The target is a 4Fe-4S ferredoxin-type domain-containing protein from Actinomycetota.

Target sequence: MRVFAVTGDCAGCGACLRTCPERAIRPAPRGSPAPLVVLEDRCTGCAECAEVCPVVACVQVEEGEERD

Starting nanobody, numbered sequentially along the chain: QVQLQESGGGLVQPGGSLRLSCAASGDISSLFLDGWYRQSPGKQRELVATIFYDDRRYHVYSVKGRFTISRENAKNAWYLQMNSLKPEDTGVYYCHAIDDDLRYSWGQGTQVTVSS

Structure prediction before any mutation:
Amino acid sequence: MRVFAVTGDCAGCGACLRTCPERAIRPAPRGSPAPLVVLEDRCTGCAECAEVCPVVACVQVEEGEERD
Amino acid sequence: QVQLQESGGGLVQPGGSLRLSCAASGDISSLFLDGWYRQSPGKQRELVATIFYDDRRYHVYSVKGRFTISRENAKNAWYLQMNSLKPEDTGVYYCHAIDDDLRYSWGQGTQVTVSS
């Protein structure tokens, strides 16, 4: 299933936070490779976050794919 | 929601420097991120630089190597050191924060003019 993730390239603009209809994007725990995490159980794969990200930090991944 | 106030703007010649300050009305140690935006005449407000809660930093490509964002949690403030200023850096600079509840805060803006 298509889901999304935020990479360490994130600029901190907040656009993806505002646009996600499921509010699946949240501050990541300290030590994470990126400042934001996508809750995969809320993510519907709509791609809205990737469309608004000015630095291409929201990328498509497969559900359950290891990203560390 | 913290209230934010910018200072340090002004008129400067090309090649000059300015240091912008953002003072917050409350504790900034719990914010998710702090940052700076700017708006040139006739253009949309654009991101300039960000500091995240874990101290990672981002600078937009056009200011890398010239601008440096920094933060002093004990003073509830963050800063933008702007060196090697160019006419295209002219605009109103806004400080910006997102808190732990993902609420947005904006300052009122400070004018920076880079002109001969």

The structures and binding effects described here, however plausible, are computed and have not been measured.

The first mutant changes the binder's Tyr58 to Phe in CDR2 and Tyr104 to Arg in CDR3, and is predicted to bind about as well as the start. Phe58 still packs on the target's Ala11 but no longer on Val55. Arg104 gives up hydrogen bonds to the target's Gly14 backbone and Arg18, and lies against Arg18 despite their like charges. Neither tyrosine's hydroxyl appears essential, and the start remains the working design.

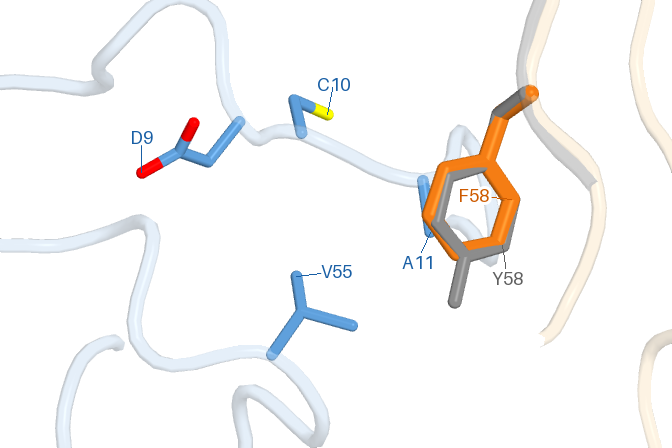
Tyr58 to Phe near the target's Ala11 and Val55, with the old side chain gray, the new one orange and target residues blue. The close-ups each come from a single predicted structure, whose polar contacts are dashed; some don't hold up in repeat predictions, and the text doesn't count them.

Changing Phe52 to Tyr, Arg56 to Trp and Tyr58 to His, all in CDR2, greatly weakens predicted binding. Phe52 had packed on the target's Cys10, Ala11, Gly12 and Pro35, while Arg56 hydrogen-bonded to the backbone of its Ser32 and Pro33. The mutant has no reliable placement, so the loss cannot be traced to one mutation.

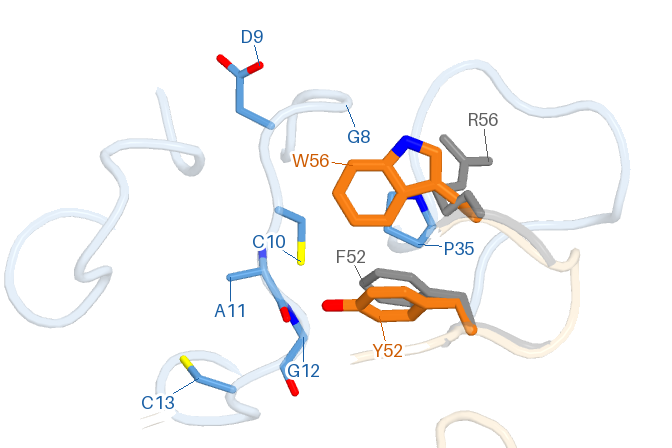
Arg56 to Trp and Phe52 to Tyr, overlaid on the earlier pose near the target's Cys10, Ala11, Gly12 and Pro35.

Tyr58 to Arg is evaluated alone, and the result is a looser predicted binder than the working design. A flexible, charged chain replaces the ring that rested on the target's Ala11 and Val55. Losing that packing may matter in this design, but the modelled complex is too uncertain to show where the arginine goes.

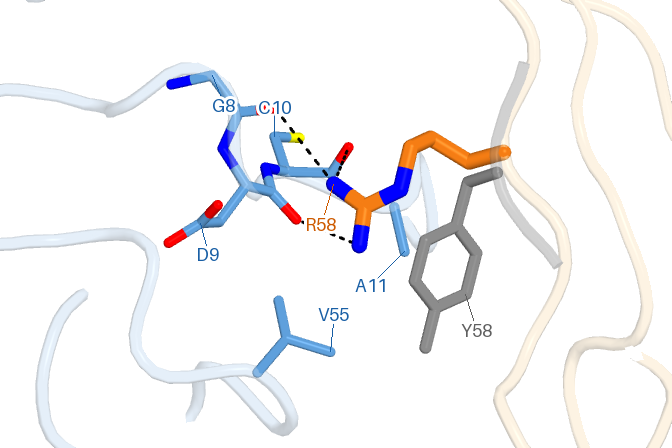
Tyr58 to Arg, with the target's Gly8 to Ala11 and Val55.

Asp34 to Thr in CDR1, with Phe52 to Asp and Tyr104 to Ile, is expected to lower affinity. Asp34 had no steady contact, whereas both rings lay against the target. No dependable pose emerges, though a carboxylate is plausibly a poor match for the largely nonpolar patch at the target's Ala11 and Pro35.

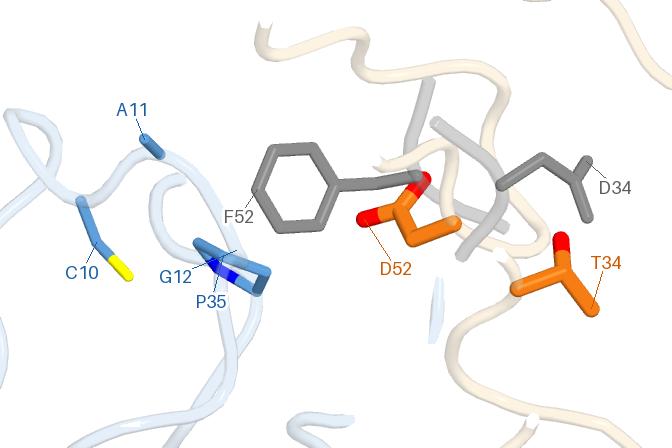
Phe52 to Asp and Asp34 to Thr, with the target's Cys10, Ala11, Gly12 and Pro35.

Set against the working design, the Tyr58 to Ile mutant is predicted to bind far more weakly. It cannot be placed with confidence. Isoleucine is nonpolar but short and branched, so hydrophobicity alone seems unable to replace the ring's fit against the target's Ala11 and Val55.

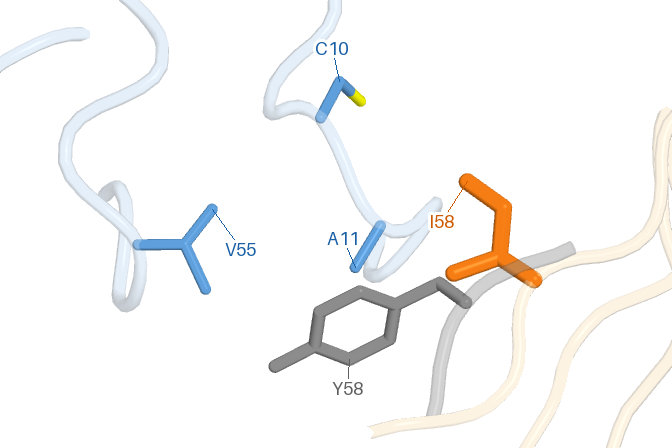
Tyr58 to Ile beside the target's Cys10, Ala11 and Val55.

Phe52 to Trp, Tyr53 to Met and Tyr58 to Leu make the binder much worse in prediction. Tyr53 had packed on the target's Arg30 and hydrogen-bonded to the backbone of its Ala28 and Pro29, which methionine's side chain is ill equipped to do. With three aromatic residues altered and no trustworthy pose, the cause stays open.

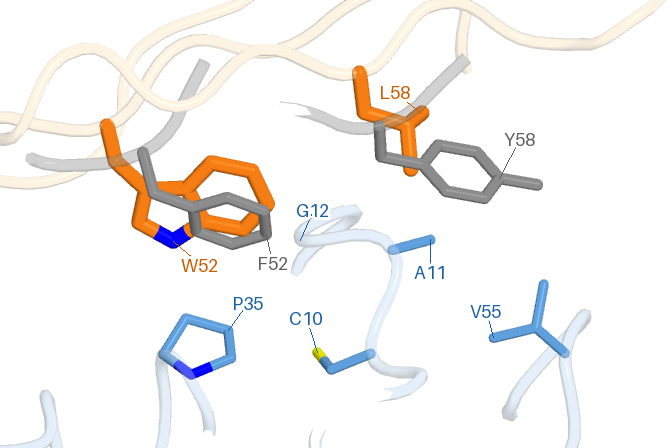
Phe52 to Trp and Tyr58 to Leu, with the target's Cys10 to Gly12, Pro35 and Val55.

Tyr104 to Val leaves predicted binding about as it is. Valine makes no steady contact, so the tyrosine's hydrogen bonds to the target's Gly14 and Arg18 disappear, along with its packing on Arg18. Those contacts apparently add little net benefit. The working design is still the start.

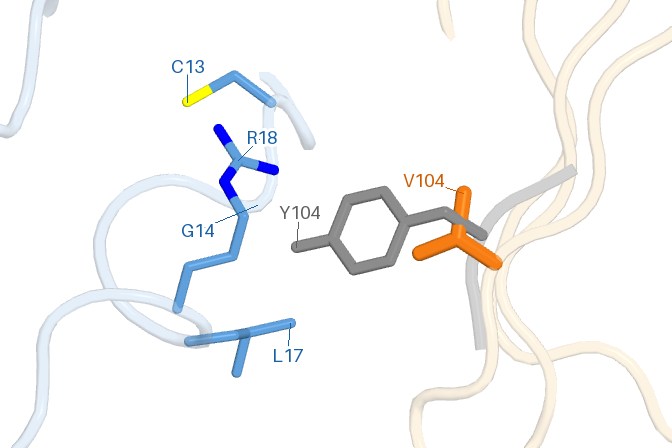
Tyr104 to Val near the target's Gly14, Leu17 and Arg18.

The next mutant pairs Leu33 to Thr in CDR1 with Tyr104 to Gln, and is a tighter predicted binder. Thr33 only grazes the target's Gly12, where leucine had packed. Gln104 keeps the packing and hydrogen bond with the target's Arg18 but not the bond to Gly14, and the binder's Tyr53 loses its bond to the target's Pro29. These contacts do not explain the gain, and neither mutation can be credited alone. Both enter the working design.

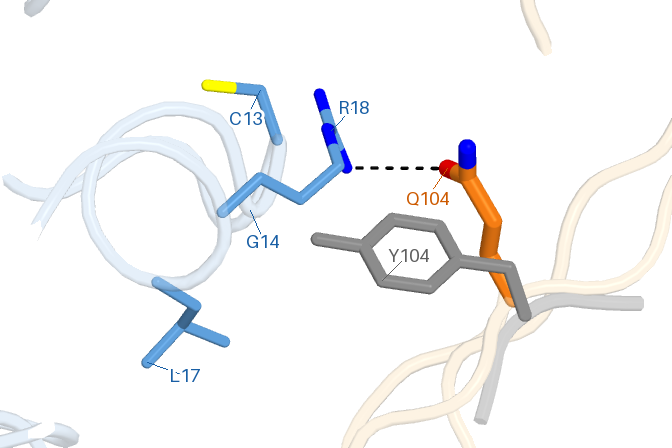
Tyr104 to Gln near the target's Gly14, Leu17 and Arg18.

Phe52 to Leu, Asp55 to Gly and, in CDR3, Ile98 to Trp are together expected to raise affinity. Ile98 had only brushed the target's Gly12, Cys13 and Gly14. Trp98 packs on all three, reaches Leu17, Pro27 and Leu36, and hydrogen-bonds to the backbone of Gly12 and Cys13. Glycines leave the main chain exposed, which should suit a broad ring bearing an NH donor. Leu52 retains only the packing on the target's Pro35, and position 55 makes no steady contact before or after.

Elsewhere, the binder's Thr33 gains a hydrogen bond to the target's Gly12 backbone, its Leu47 trades the target's Ala11 for Pro54, and its Tyr53 swaps bonds to the target's Ala28 and Arg30 for one to Gly31. Trp98 is the likeliest contributor, although it is not isolated. All three mutations are carried forward.

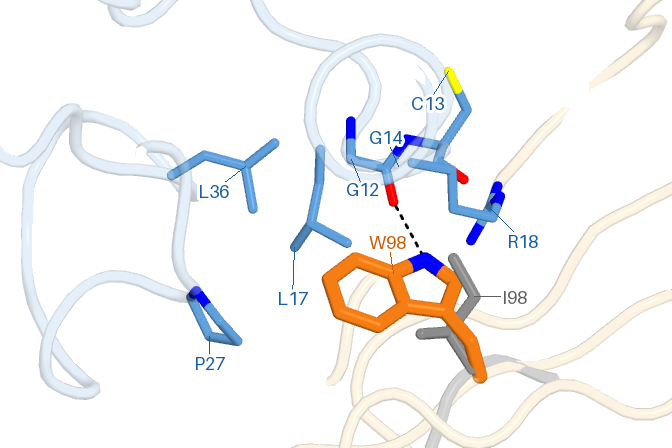
Ile98 to Trp among the target's Gly12 to Gly14, Leu17, Pro27 and Leu36.

Compared with this new working design, the mutant with Tyr53 to Ser, Tyr58 to Trp and Gln104 to Ser is predicted to bind far more weakly. Trp58 preserves the packing on the target's Ala11 and Val55, but the serines lose hold of its Arg30, Gly31 and Arg18. The binder's Asp100 also loses a salt bridge to the target's Arg30, and its Leu47 leaves the target's Pro54. Since valine at 104 was tolerated earlier, losing Tyr53 may be the larger cost.

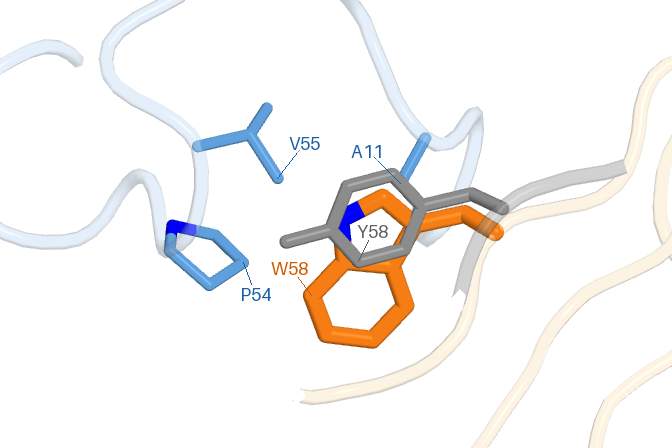
Tyr58 to Trp, with the target's Ala11, Pro54 and Val55.

Tyr58 to Arg, now made in the current working design, improves the binder's predicted grip on the target. Arg58 gives up the target's Val55, keeps Ala11 and hydrogen-bonds to the backbone of Gly8 and Cys10, a natural role for a guanidinium group facing carbonyl oxygens. The binder's Thr50 also gains packing on the target's Ala11. The same mutation was unfavorable in the starting design, so its value depends on context: perhaps Trp98 or the smaller Leu52 now lets it reach this loop. Arg58 is kept.

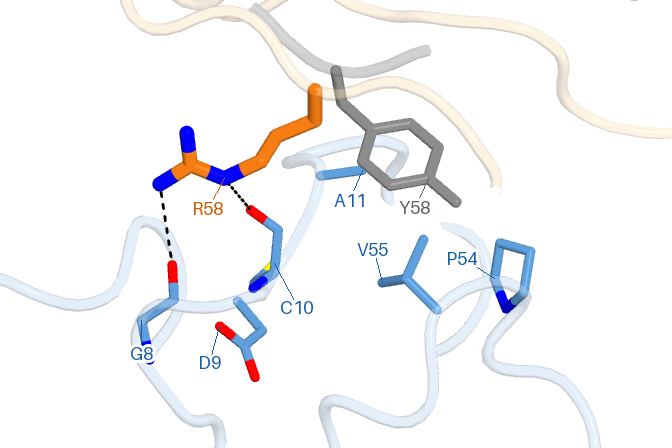
Tyr58 to Arg beside the target's Gly8 to Ala11, Pro54 and Val55.

Changing Thr33 to Val, Leu52 to Val and, in CDR3, Asp100 to Asn sharply weakens predicted binding. Val33 has threonine's shape without its hydroxyl, and packs on the target's Gly12 with no hydrogen bond. Val52 holds the target's Pro35 but not Gly12, which Leu52 reaches in the working design. Asn100 loses a faint contact with the target's Pro27. The binder shifts and its Arg58 loses the bond to the target's Cys10, suggesting that these small contacts help position it.

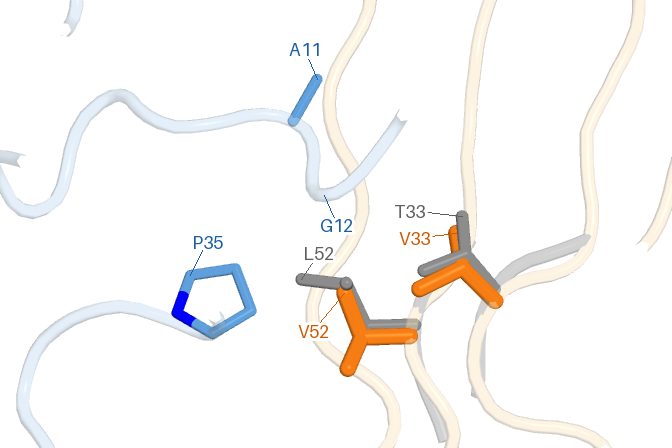
Leu52 to Val and Thr33 to Val, with the target's Ala11, Gly12 and Pro35.

With Thr33 to Asn, Trp98 to Glu and Asp100 to Thr under evaluation, the result is a far looser predicted binder. No credible pose is found. Glutamate would put a charge where the indole met the target's nonpolar Leu17, Pro27 and Leu36, a likely penalty, though the other mutations may share in the loss.

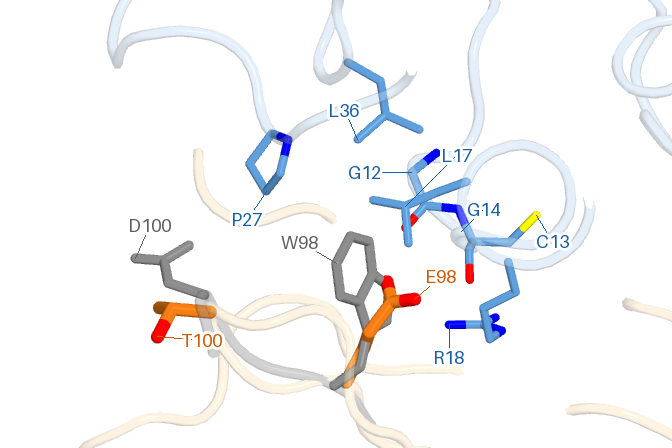
Trp98 to Glu and Asp100 to Thr, overlaid on the earlier pose near the target's Gly12 to Gly14, Leu17, Pro27 and Leu36.

Returning Thr33 to Leu and Arg58 to Tyr, together with Trp98 to Leu, is expected to lower affinity greatly. Leu98 packs only on the target's Leu17, Leu33 skims its Gly12 to Gly14, and Tyr58 rests on its Ala11, Cys13 and Pro54. All three positions lose their hydrogen bonds to the target backbone. The pose moves, and the binder's Thr50 loses its bond to the target's Ala11. Nonpolar contact seems a poor substitute for these bonds.

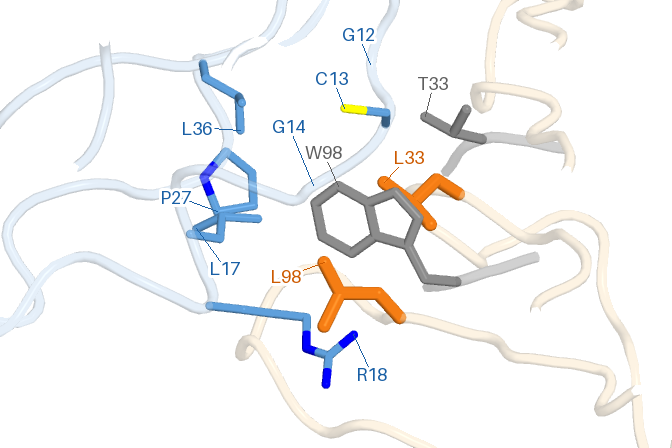
Trp98 to Leu and Thr33 to Leu, with the target's Gly12 to Gly14 and Leu17.

Against the working design, the mutant with Leu52 to Tyr and Arg56 to Ile is predicted to bind much more weakly. Isoleucine's side chain cannot replace arginine's hydrogen bond to the target's Pro33 backbone, and tyrosine may crowd the space by its Gly12 and Pro35. The placement is too uncertain to confirm either idea.

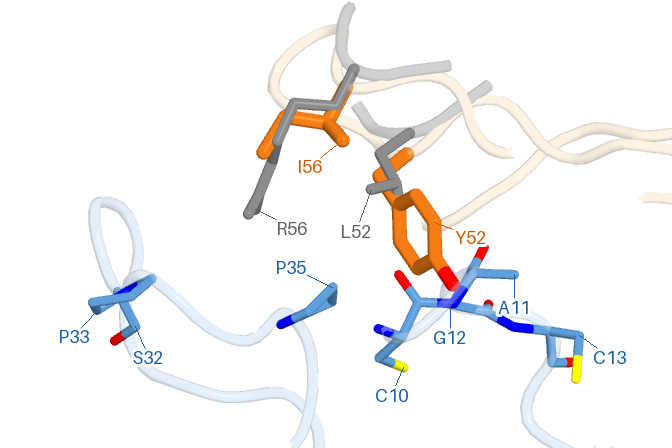
Leu52 to Tyr and Arg56 to Ile, overlaid on the earlier pose near the target's Gly12, Pro33 and Pro35.

Asp34 to Ser, Trp98 to Ile and Gln104 to Ile make predicted binding far worse. Position 34 still has no steady contact. Ile98 packs only on the target's Cys13, and Ile104 lies on its Arg18 without a hydrogen bond. The binder's Thr50 and Arg58 also lose, respectively, packing on the target's Ala11 and the bond to its Cys10. Removing the indole is the most plausible cause.

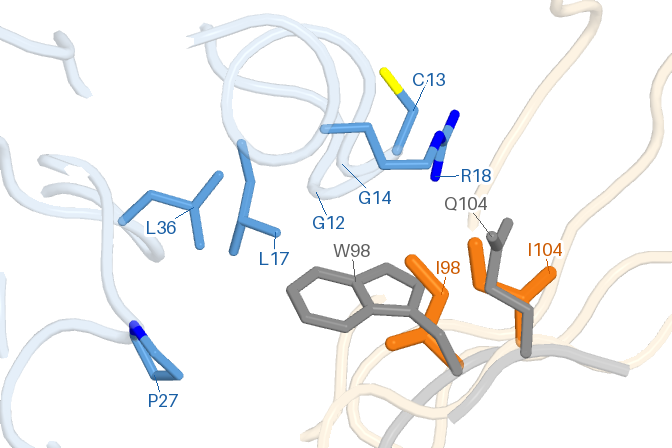
Trp98 to Ile and Gln104 to Ile, with the target's Gly12 to Gly14, Leu17 and Arg18.

Combining Leu52 to Asp, Tyr53 to Arg and Trp98 to Ile greatly weakens predicted binding. Asp52 scarcely reaches the target's Pro35, and Ile98 again packs only on its Cys13. Arg53 hydrogen-bonds to the target's Ala28 and Arg30, but brings a like charge close to the latter. The binder's Asp54 and Arg56 find bonds to the target's Gly31 and Ser32, with Arg56 releasing Pro33. These extra bonds apparently cannot offset the lost packing and possible repulsion.

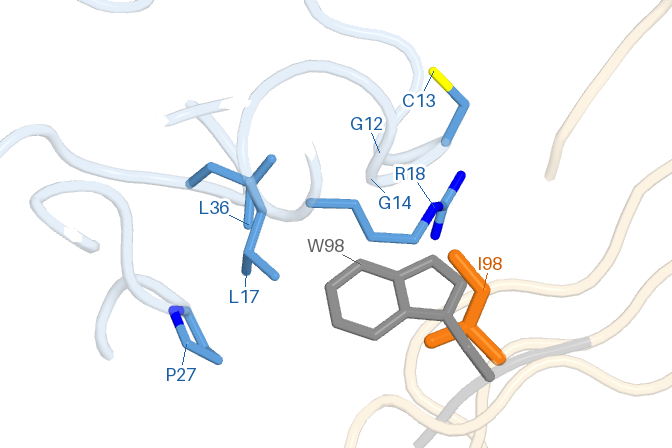
Trp98 to Ile among the target's Gly12 to Gly14, Leu17, Pro27 and Leu36.

Leu52 to Met, Arg56 to Trp and Gln104 to Asp are evaluated together, giving a far looser predicted binder. Met52 and Trp56 both pack on the target's Pro35, losing the contact with its Gly12 and the hydrogen bond to its Pro33. Asp104 hardly meets the target's Arg18 despite the opposite charge, perhaps because it is too short. The binder's Arg58 moves its bond from the target's Cys10 to Asp9. Keeping Trp98 is evidently not enough in this model.

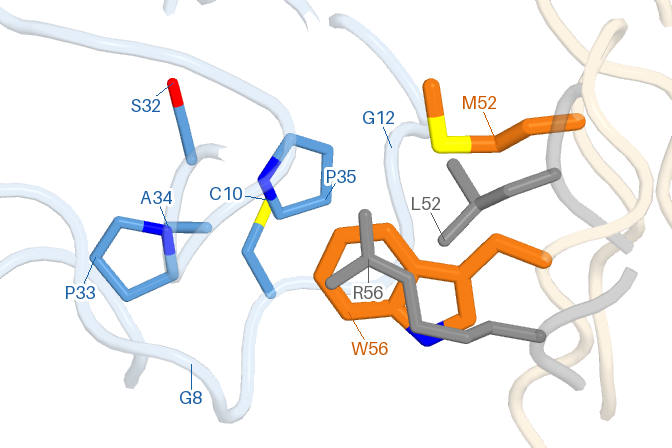
Arg56 to Trp and Leu52 to Met, with the target's Gly12, Pro33 and Pro35.

The best design overall carries Leu33 to Thr, Phe52 to Leu, Asp55 to Gly, Tyr58 to Arg, Ile98 to Trp and Tyr104 to Gln. It is predicted to bind far better than the start, with moderate confidence in the modelled interface.

Final sequence: QVQLQESGGGLVQPGGSLRLSCAASGDISSLFTDGWYRQSPGKQRELVATILYDGRRRHVYSVKGRFTISRENAKNAWYLQMNSLKPEDTGVYYCHAWDDDLRQSWGQGTQVTVSS

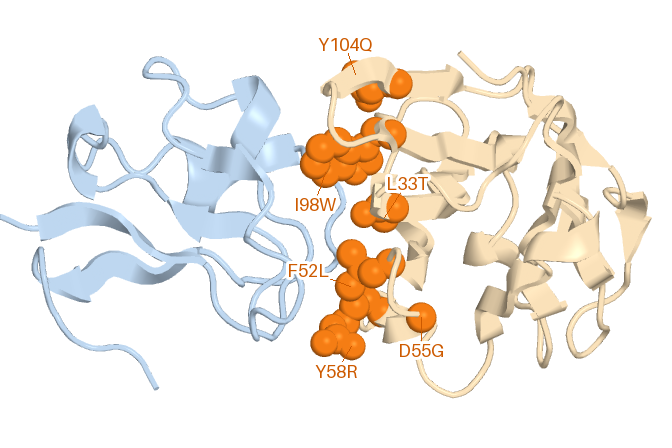
The final complex, with the target pale blue, the binder pale orange and side chains that differ from the start as orange spheres.

The predictions favor a binder that hydrogen-bonds to the exposed backbone of the target's loop from Gly8 to Cys13 while covering the nonpolar surface beside it. Tryptophan at binder position 98 does both, and every mutant that replaces it fares far worse, though always alongside other mutations. Small hydroxyl-bearing threonines at 33 and 50 add backbone bonds. So does arginine at 58, which helps only in the later design; the start tolerates phenylalanine there but not isoleucine.

Around this center, the favored binder has nonpolar Phe32, Leu47, Leu52 and Leu102 against the target's prolines, leucines and Cys13, a tyrosine at 53 against the target's Arg30, and an arginine at 56 donating to the target's Pro33 backbone. Position 104 is more forgiving, with glutamine retained against the target's Arg18. The predictions argue against smaller or charged residues at 98, aspartate at 52, and exchanging the donors at 33, 56 and 58 for nonpolar side chains, although most of that evidence comes from combined mutations.